Redesigning a nanobody against an Acetobacteraceae monooxygenase

The target is a monooxygenase from Acetobacteraceae: MADGPVVIFVDFANHDFSAERTEALKPMAEEIGRAPGFLWKIWTEDRQAGRAGGVYLFSSRALAETYVEAHRLRLAKRGVHEMVAEYRSINATLSAINHAPVGQLPSGQ

The starting nanobody, numbered sequentially along its chain, is: QVQLVESGGGLVQPGRSLRLSCAASGYDIDLGSTAWYRQAPGKQRELVASIDIFDTTDYADSVKGRFTISRDNGKNTVYLQMNSLKPEDTAVYYCNVIYSDYWGQGTQVTVSS

Modelled complex:
Amino acid sequence: MADGPVVIFVDFANHDFSAERTEALKPMAEEIGRAPGFLWKIWTEDRQAGRAGGVYLFSSRALAETYVEAHRLRLAKRGVHEMVAEYRSINATLSAINHAPVGQLPSGQ
Amino acid sequence: QVQLVESGGGLVQPGRSLRLSCAASGYDIDLGSTAWYRQAPGKQRELVASIDIFDTTDYADSVKGRFTISRDNGKNTVYLQMNSLKPEDTAVYYCNVIYSDYWGQGTQVTVSS
Repeated sequence: MADGPVVIFVDFANHDFSAERTEALKPMAEEIGRAPGFLWKIWTEDRQAGRAGGVYLFSSRALAETYVEAHRLRLAKRGVHEMVAEYRSINATLSAINHAPVGQLPSGQ
Repeated sequence: QVQLVESGGGLVQPGRSLRLSCAASGYDIDLGSTAWYRQAPGKQRELVASIDIFDTTDYADSVKGRFTISRDNGKNTVYLQMNSLKPEDTAVYYCNVIYSDYWGQGTQVTVSS
């Protein structure tokens, strides 16, 4: 049922990359950090392609799915219907060698 | 520049209704959670109602069932519908974007006979 930490890749259309937009998003960034299961997020942009999104770490797949679906619905209300979301499990052994910030993973991997 | 402007306050008799508005400019209210706080003279500011980015609402026990928070993204405005007003609801009401320094200047609500 519940798995260990999961990485999420989220991507959607975005046309505003201004510093003013970044400032306006700071309250959302604070609120996202309090979502159940949230561990961290790297906010990502591709100005040339008109895309924004993030790479997230969540403590479990179930909590990640709950979060992603809530955001998909919110973006759909705003006319953004093509949010890409992908989930990946973590190779704990290899990630530890490179000191990835993925927290403590189950041993024996 | 972010501005939050509250309106709709006034003097009303107990049992009546008021609708407060918090109009935002320079900020899209869909980007964060918005709360209504109130502060009576000599008291600390207290949370009254909130609405998050997923439209989930929460209320202080003292207003639950009487007050309703809502959001109109098209008008960039958050509302507080206040029904069955009591003298205890007398306060200055402020709107705030949660986890920010964005506050309105407040609107006075006075409930007295």

All structures and changes in binding described here are computed predictions, not laboratory measurements.

The first design makes the replacement G32S in the nanobody's CDR1 loop, where Gly32 only grazes the target's Glu31. It is predicted to bind more weakly than the starting nanobody, which remains the current lead. No reliable bound structure emerges, but the loop may need glycine's small size or backbone freedom here.

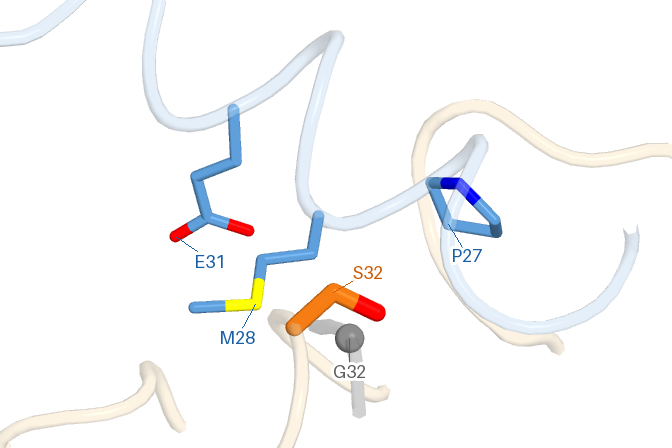
G32S is shown near target Pro27, Met28 and Glu31, with the old residue in gray, the new one in orange and the target's residues in blue. The close-ups each come from a single predicted structure, whose polar contacts are dashed; some don't hold up in repeat predictions, and the text doesn't count them.

In L31E/Y99I/Y102F, the edits span CDR1 and CDR3. The binder's Leu31 rests against target Arg21, Ala24, Leu25 and Met28. Its Tyr99 lies against target Glu30, Glu31 and Arg34, hydrogen bonding to the arginine, while its Tyr102 brushes target Glu23 and Pro27. This design is a far poorer predicted binder, with no dependable placement. Putting a charge into Leu31's largely nonpolar patch is one plausible cost.

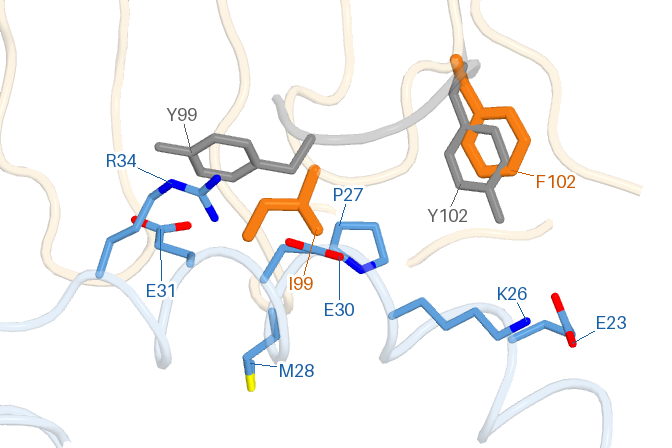
Y99I and Y102F are shown with target Glu23, Pro27, Glu30, Glu31 and Arg34.

D30G/S33T/Y99G changes Tyr99 along with two polar CDR1 residues. Binder Asp30 forms salt bridges with target Arg74 and Arg78, plus a backbone hydrogen bond to Arg74, and binder Ser33 hydrogen bonds to target Glu31. The combination is predicted to be strongly deleterious, and its binding geometry is uncertain. The glycines remove both a charge and an aromatic surface, so either loss could matter.

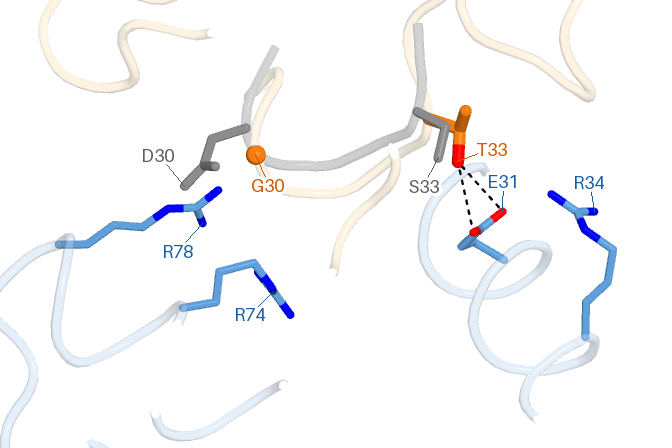
D30G and S33T appear beside target Glu31, Arg34, Arg74 and Arg78.

L31H/Y99L/Y102I returns to the leucine beside target Ala24 and Leu25, the tyrosine against target Arg34, and the peripheral Tyr102 of CDR3. It is predicted to bind much more weakly, and the current lead stands. There are no trustworthy contacts to inspect, though histidine may be too polar for the leucine's site, and leucine cannot supply tyrosine's side-chain hydrogen bond.

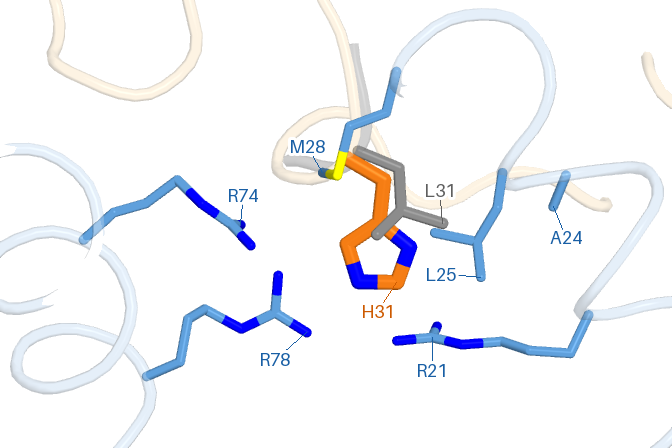
L31H is shown among target Arg21, Ala24, Leu25 and Met28.

F54W/I98N/Y99R alters CDR2 and CDR3. Binder Phe54 sits against target Ala70 and His71, binder Ile98 skims target Pro27, and binder Tyr99 lies along target Glu30, Glu31 and Arg34. The design is predicted to bind more tightly and becomes the current lead, carrying all three replacements forward.

The larger Trp54 keeps phenylalanine's partners and also reaches target Tyr67 and Arg74. Binder Asn98 meets target Pro27 and hydrogen bonds to Glu30, while binder Arg99 forms a salt bridge with target Glu31, despite lying against the like-charged Arg34. Nearby contacts adjust: binder Tyr27 takes over from Val97 against target Pro27, and binder Ile53 trades packing against target Arg74 for a backbone hydrogen bond. Broader aromatic contact and better polar pairing could both contribute, but this design cannot separate them.

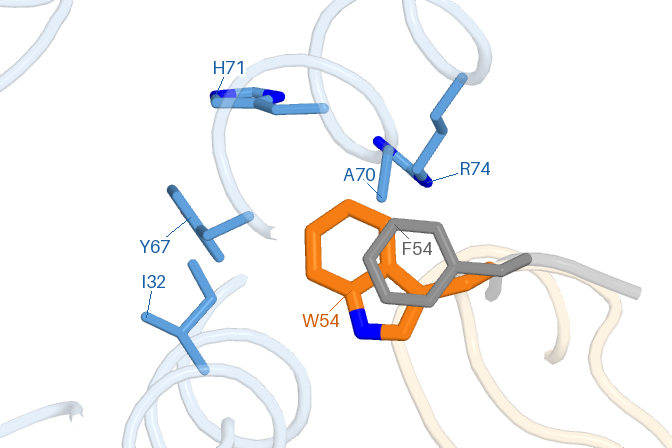
F54W is shown with target Ile32, Tyr67, Ala70, His71 and Arg74.

D30L/G32P/S33R rewrites part of CDR1. In the current lead, Asp30 still pairs with target Arg74 and Arg78, while Gly32 and Ser33 lightly touch target Pro27 and Glu31, respectively. The result is a much poorer predicted binder that finds no convincing position on the target. Lost charge pairing, a backbone constrained by proline and the bulk of arginine are all possible causes.

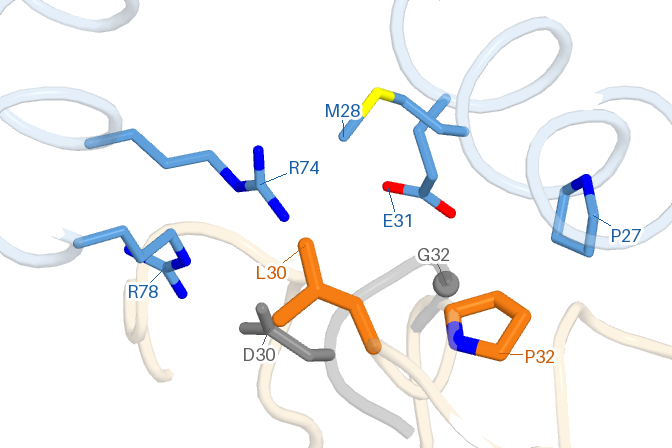
D30L and G32P appear with target Pro27, Glu31, Arg74 and Arg78.

D52G removes a CDR2 aspartate that sits close to another negative charge, the target's Glu31. The replacement is predicted to be strongly deleterious. The nanobody shifts: its Asp30 exchanges target Arg78 for Lys77, its Leu31 leaves target Ala24 and meets Arg74, and its Tyr27 loses target Pro27. Glycine may loosen the loop enough to outweigh any relief from repulsion.

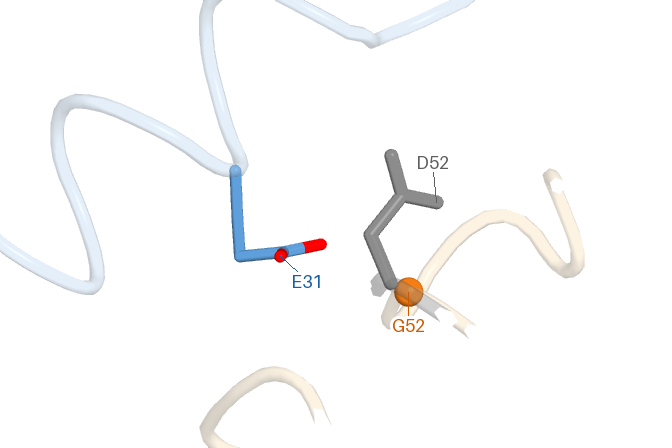
D52G is shown beside target Glu31.

I53V trims a CDR2 residue that contacts target Met28 and Glu31 and makes a backbone hydrogen bond to Arg74. It is predicted to be neutral, so the current lead keeps isoleucine. Valine preserves the same contacts, suggesting that isoleucine's extra carbon adds little.

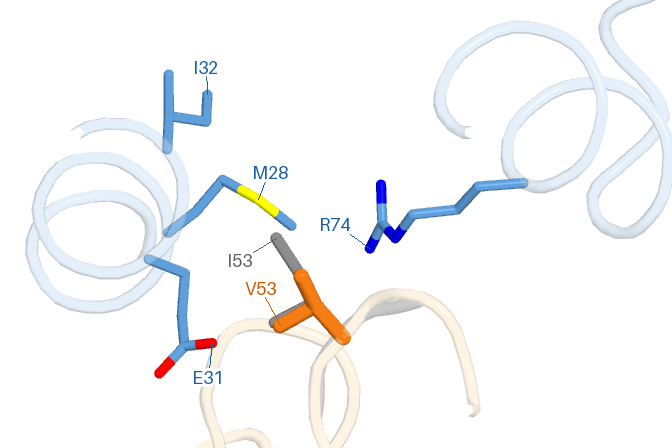
I53V is shown among target Met28, Glu31, Ile32 and Arg74.

S33H enlarges a CDR1 serine that now makes only faint contact with target Glu31. This design is a better predicted binder and becomes the current lead. His33 packs against that glutamate, while binder Asp52 is no longer close to it and binder Asn98 loses its hydrogen bond to target Glu30. The ring probably fills space that serine leaves open, and reduced repulsion may help too.

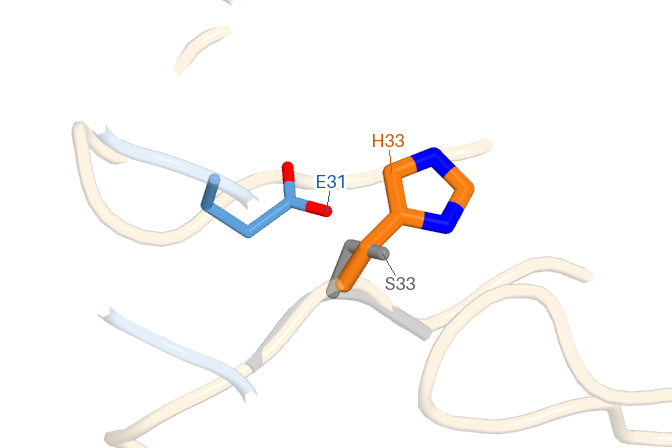
S33H appears next to target Glu31.

D30L, on its own, replaces the binder aspartate that pairs with target Arg74 and Arg78. The design is predicted to bind more weakly. Leucine lies against Arg78, but the salt bridges disappear, as do the backbone hydrogen bonds from binder positions 30 and 53 to Arg74. Nonpolar contact seems an inadequate substitute for a negative charge at this basic patch.

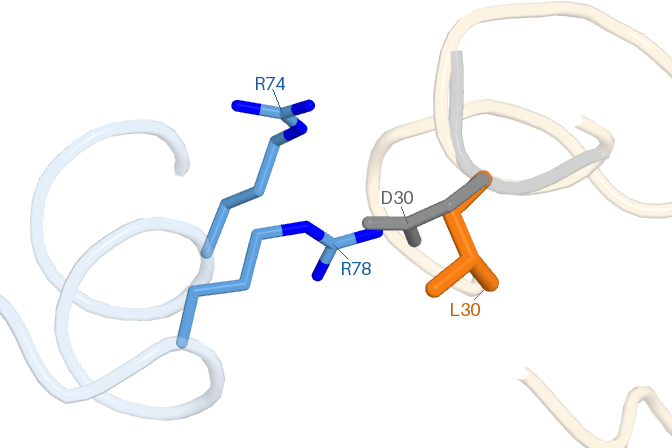
D30L is shown with target Arg74 and Arg78.

Next comes L31I/G32K/I53L. Binder Leu31 contacts target Ala24, Leu25 and Met28, sharing a main-chain hydrogen bond with the methionine. Binder Gly32 grazes target Pro27 and Glu31, and binder Ile53 meets target Glu31 and Arg74. The set is predicted to be highly deleterious and yields no reliable complex. Lysine may not fit where glycine sits, although the altered branching of the other two side chains could also interfere.

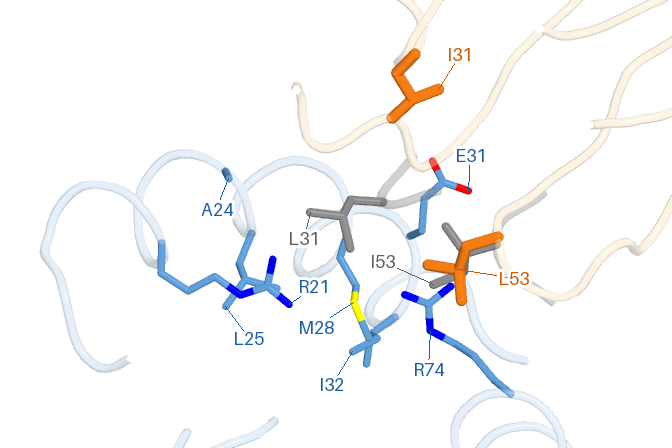
L31I and I53L appear with target Ala24, Leu25, Met28, Glu31 and Arg74.

Y27I/D52N/T56K changes binder Tyr27, which rests on target Pro27, binder Asp52, which scarcely reaches target Glu31, and binder Thr56, which has no consistent target contact. The design is predicted to bind more tightly, and all three replacements enter the current lead.

None of the new residues touches the target steadily. Elsewhere, binder Trp54 exchanges packing against target His71 for a hydrogen bond, and binder Leu31 stops packing against target Met28. These contacts do not clearly explain the gain. Asparagine might remove the charge at position 52 while supporting the loop better than glycine, but it is not tested alone.

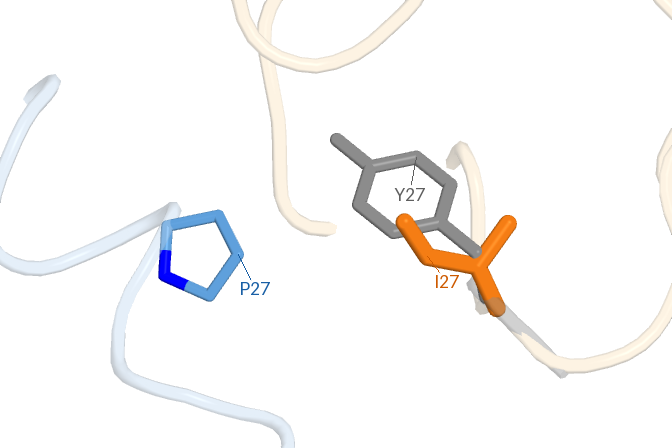
Y27I is shown near target Pro27.

D30G/L31V/D55E alters the binder's Asp30, paired with target Arg74 and Arg78, its Leu31, against target Ala24 and Leu25, and its Asp55, which forms a salt bridge with target Lys77. This is a far poorer predicted binder. Glu55 keeps the bridge, and Gly30 keeps only the backbone hydrogen bond, although binder Asp28 now pairs with target Arg78. The shorter Val31 packs against target Pro27 and Met28 instead of leucine's partners. The CDR1 replacements therefore look the likelier causes.

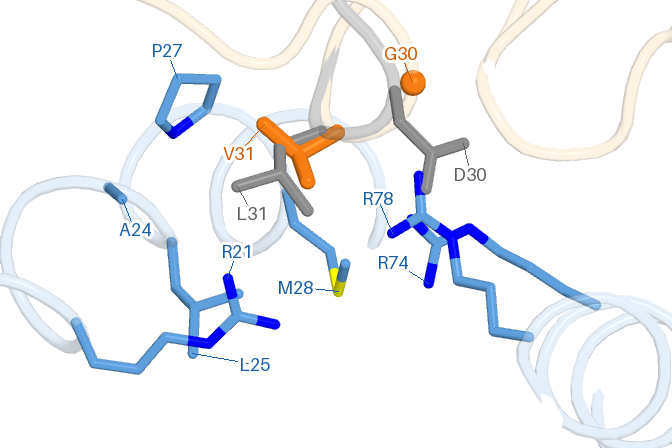
L31V and D30G are shown with target Ala24, Leu25, Pro27, Met28, Arg74 and Arg78.

D30A/L31T/R99S changes the same two CDR1 residues together with binder Arg99, the salt-bridge partner of target Glu31. It is predicted to bind far more weakly, and its contacts cannot be assigned with confidence. Smaller, uncharged side chains presumably give up charge pairing and nonpolar packing at once.

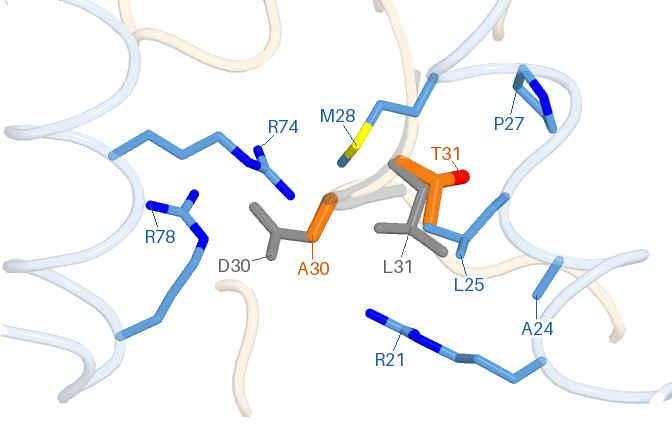
L31T and D30A appear near target Ala24, Leu25, Met28, Arg74 and Arg78.

G32P/N98H/R99Q replaces the binder's Gly32, at the edge of target Pro27 and Glu31, its Asn98, against that proline, and its Arg99, paired with that glutamate. The combination is predicted to be strongly deleterious, leaving the bound arrangement unresolved. Glutamine cannot form the salt bridge, and proline may distort CDR1.

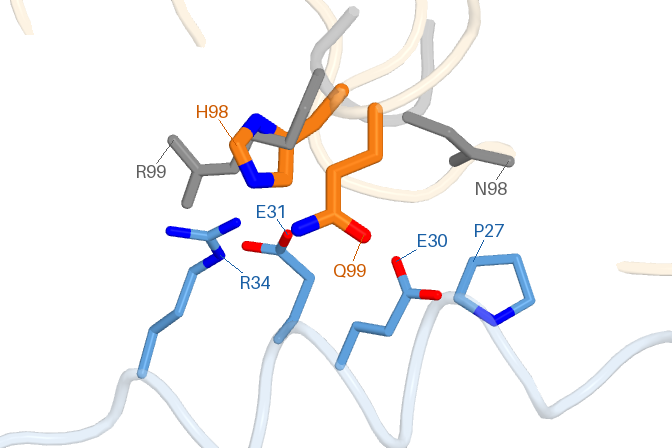
R99Q and N98H are shown with target Pro27, Glu30, Glu31 and Arg34.

W54L swaps out the CDR2 tryptophan, which now contacts target Glu31, Ile32, Tyr67, Ala70 and Arg74 and hydrogen bonds to His71. The design is predicted to bind much more weakly. Leucine reaches only Tyr67 and Ala70, and binder Asp30 and Ile53 lose their backbone hydrogen bonds to target Arg74. Hydrophobicity alone appears insufficient: the broad indole ring spans two helical stretches of the target and may steady neighboring contacts.

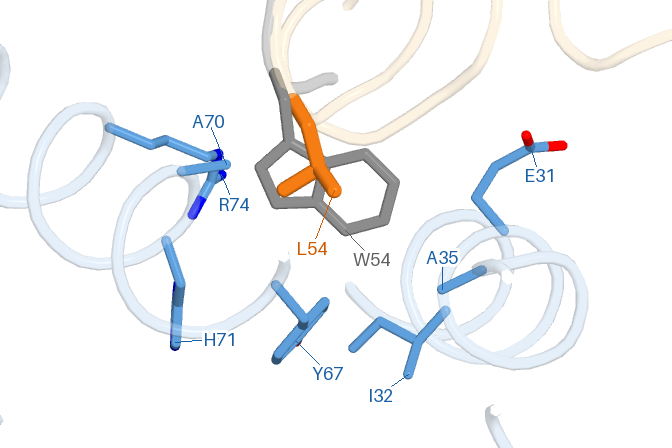
W54L is shown among target Glu31, Ile32, Tyr67, Ala70, His71 and Arg74.

G32P/D55A/N98S changes binder Gly32 and Asn98, both near target Pro27, and binder Asp55, the partner of target Lys77. It is a much poorer predicted binder, with no credible docked structure. Alanine forfeits the salt bridge, and proline may again strain CDR1, though neither effect is isolated.

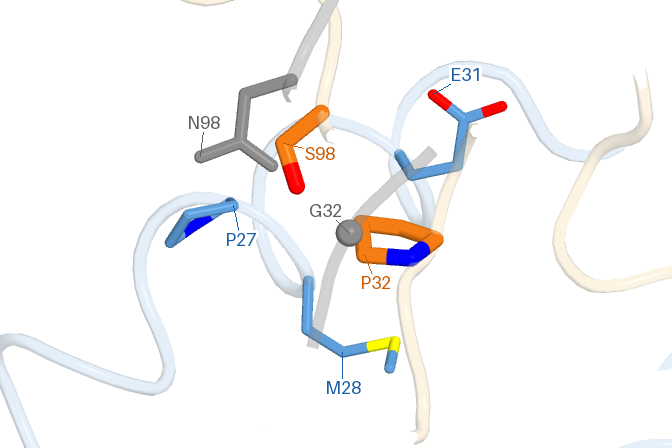
G32P and N98S appear with target Pro27, Met28 and Glu31.

The best design overall is the current lead, Y27I/S33H/D52N/F54W/T56K/I98N/Y99R. It has a confidently modelled interface and is predicted to bind far more tightly than the starting nanobody. Its sequence is: QVQLVESGGGLVQPGRSLRLSCAASGIDIDLGHTAWYRQAPGKQRELVASINIWDKTDYADSVKGRFTISRDNGKNTVYLQMNSLKPEDTAVYYCNVNRSDYWGQGTQVTVSS

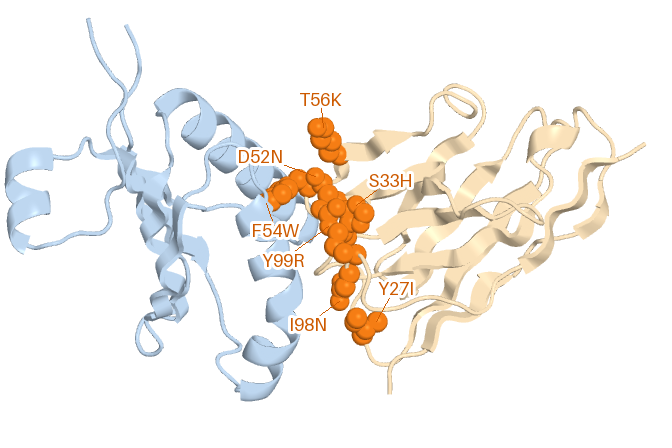
The whole final complex is shown with the target in pale blue, the binder in pale orange and the side chains that differ from the start as orange spheres.

Against this target, the predictions favor a large aromatic residue at binder position 54, where tryptophan reaches from target Glu31 and Ile32 across to Tyr67, His71 and Arg74. They also favor acidic residues facing the target's basic patch: Asp30 for Arg74 and Arg78 and, on less direct evidence, Asp55 for Lys77. Around target Glu31, they favor the binder's His33 for packing and Arg99 for charge pairing, with a neutral Asn52 nearby and Asn98 against target Pro27. Of those four, only histidine is tested alone. Leucine at binder position 31 appears to suit target Ala24 and Leu25, while position 53 accepts isoleucine or valine.

The predictions argue against shrinking the binder's Trp54, removing the charge of its Asp30 or putting glycine at position 52. Every design that replaces its Leu31 or Gly32 is also a poorer predicted binder, so both are best retained, although most of that evidence comes from combined replacements.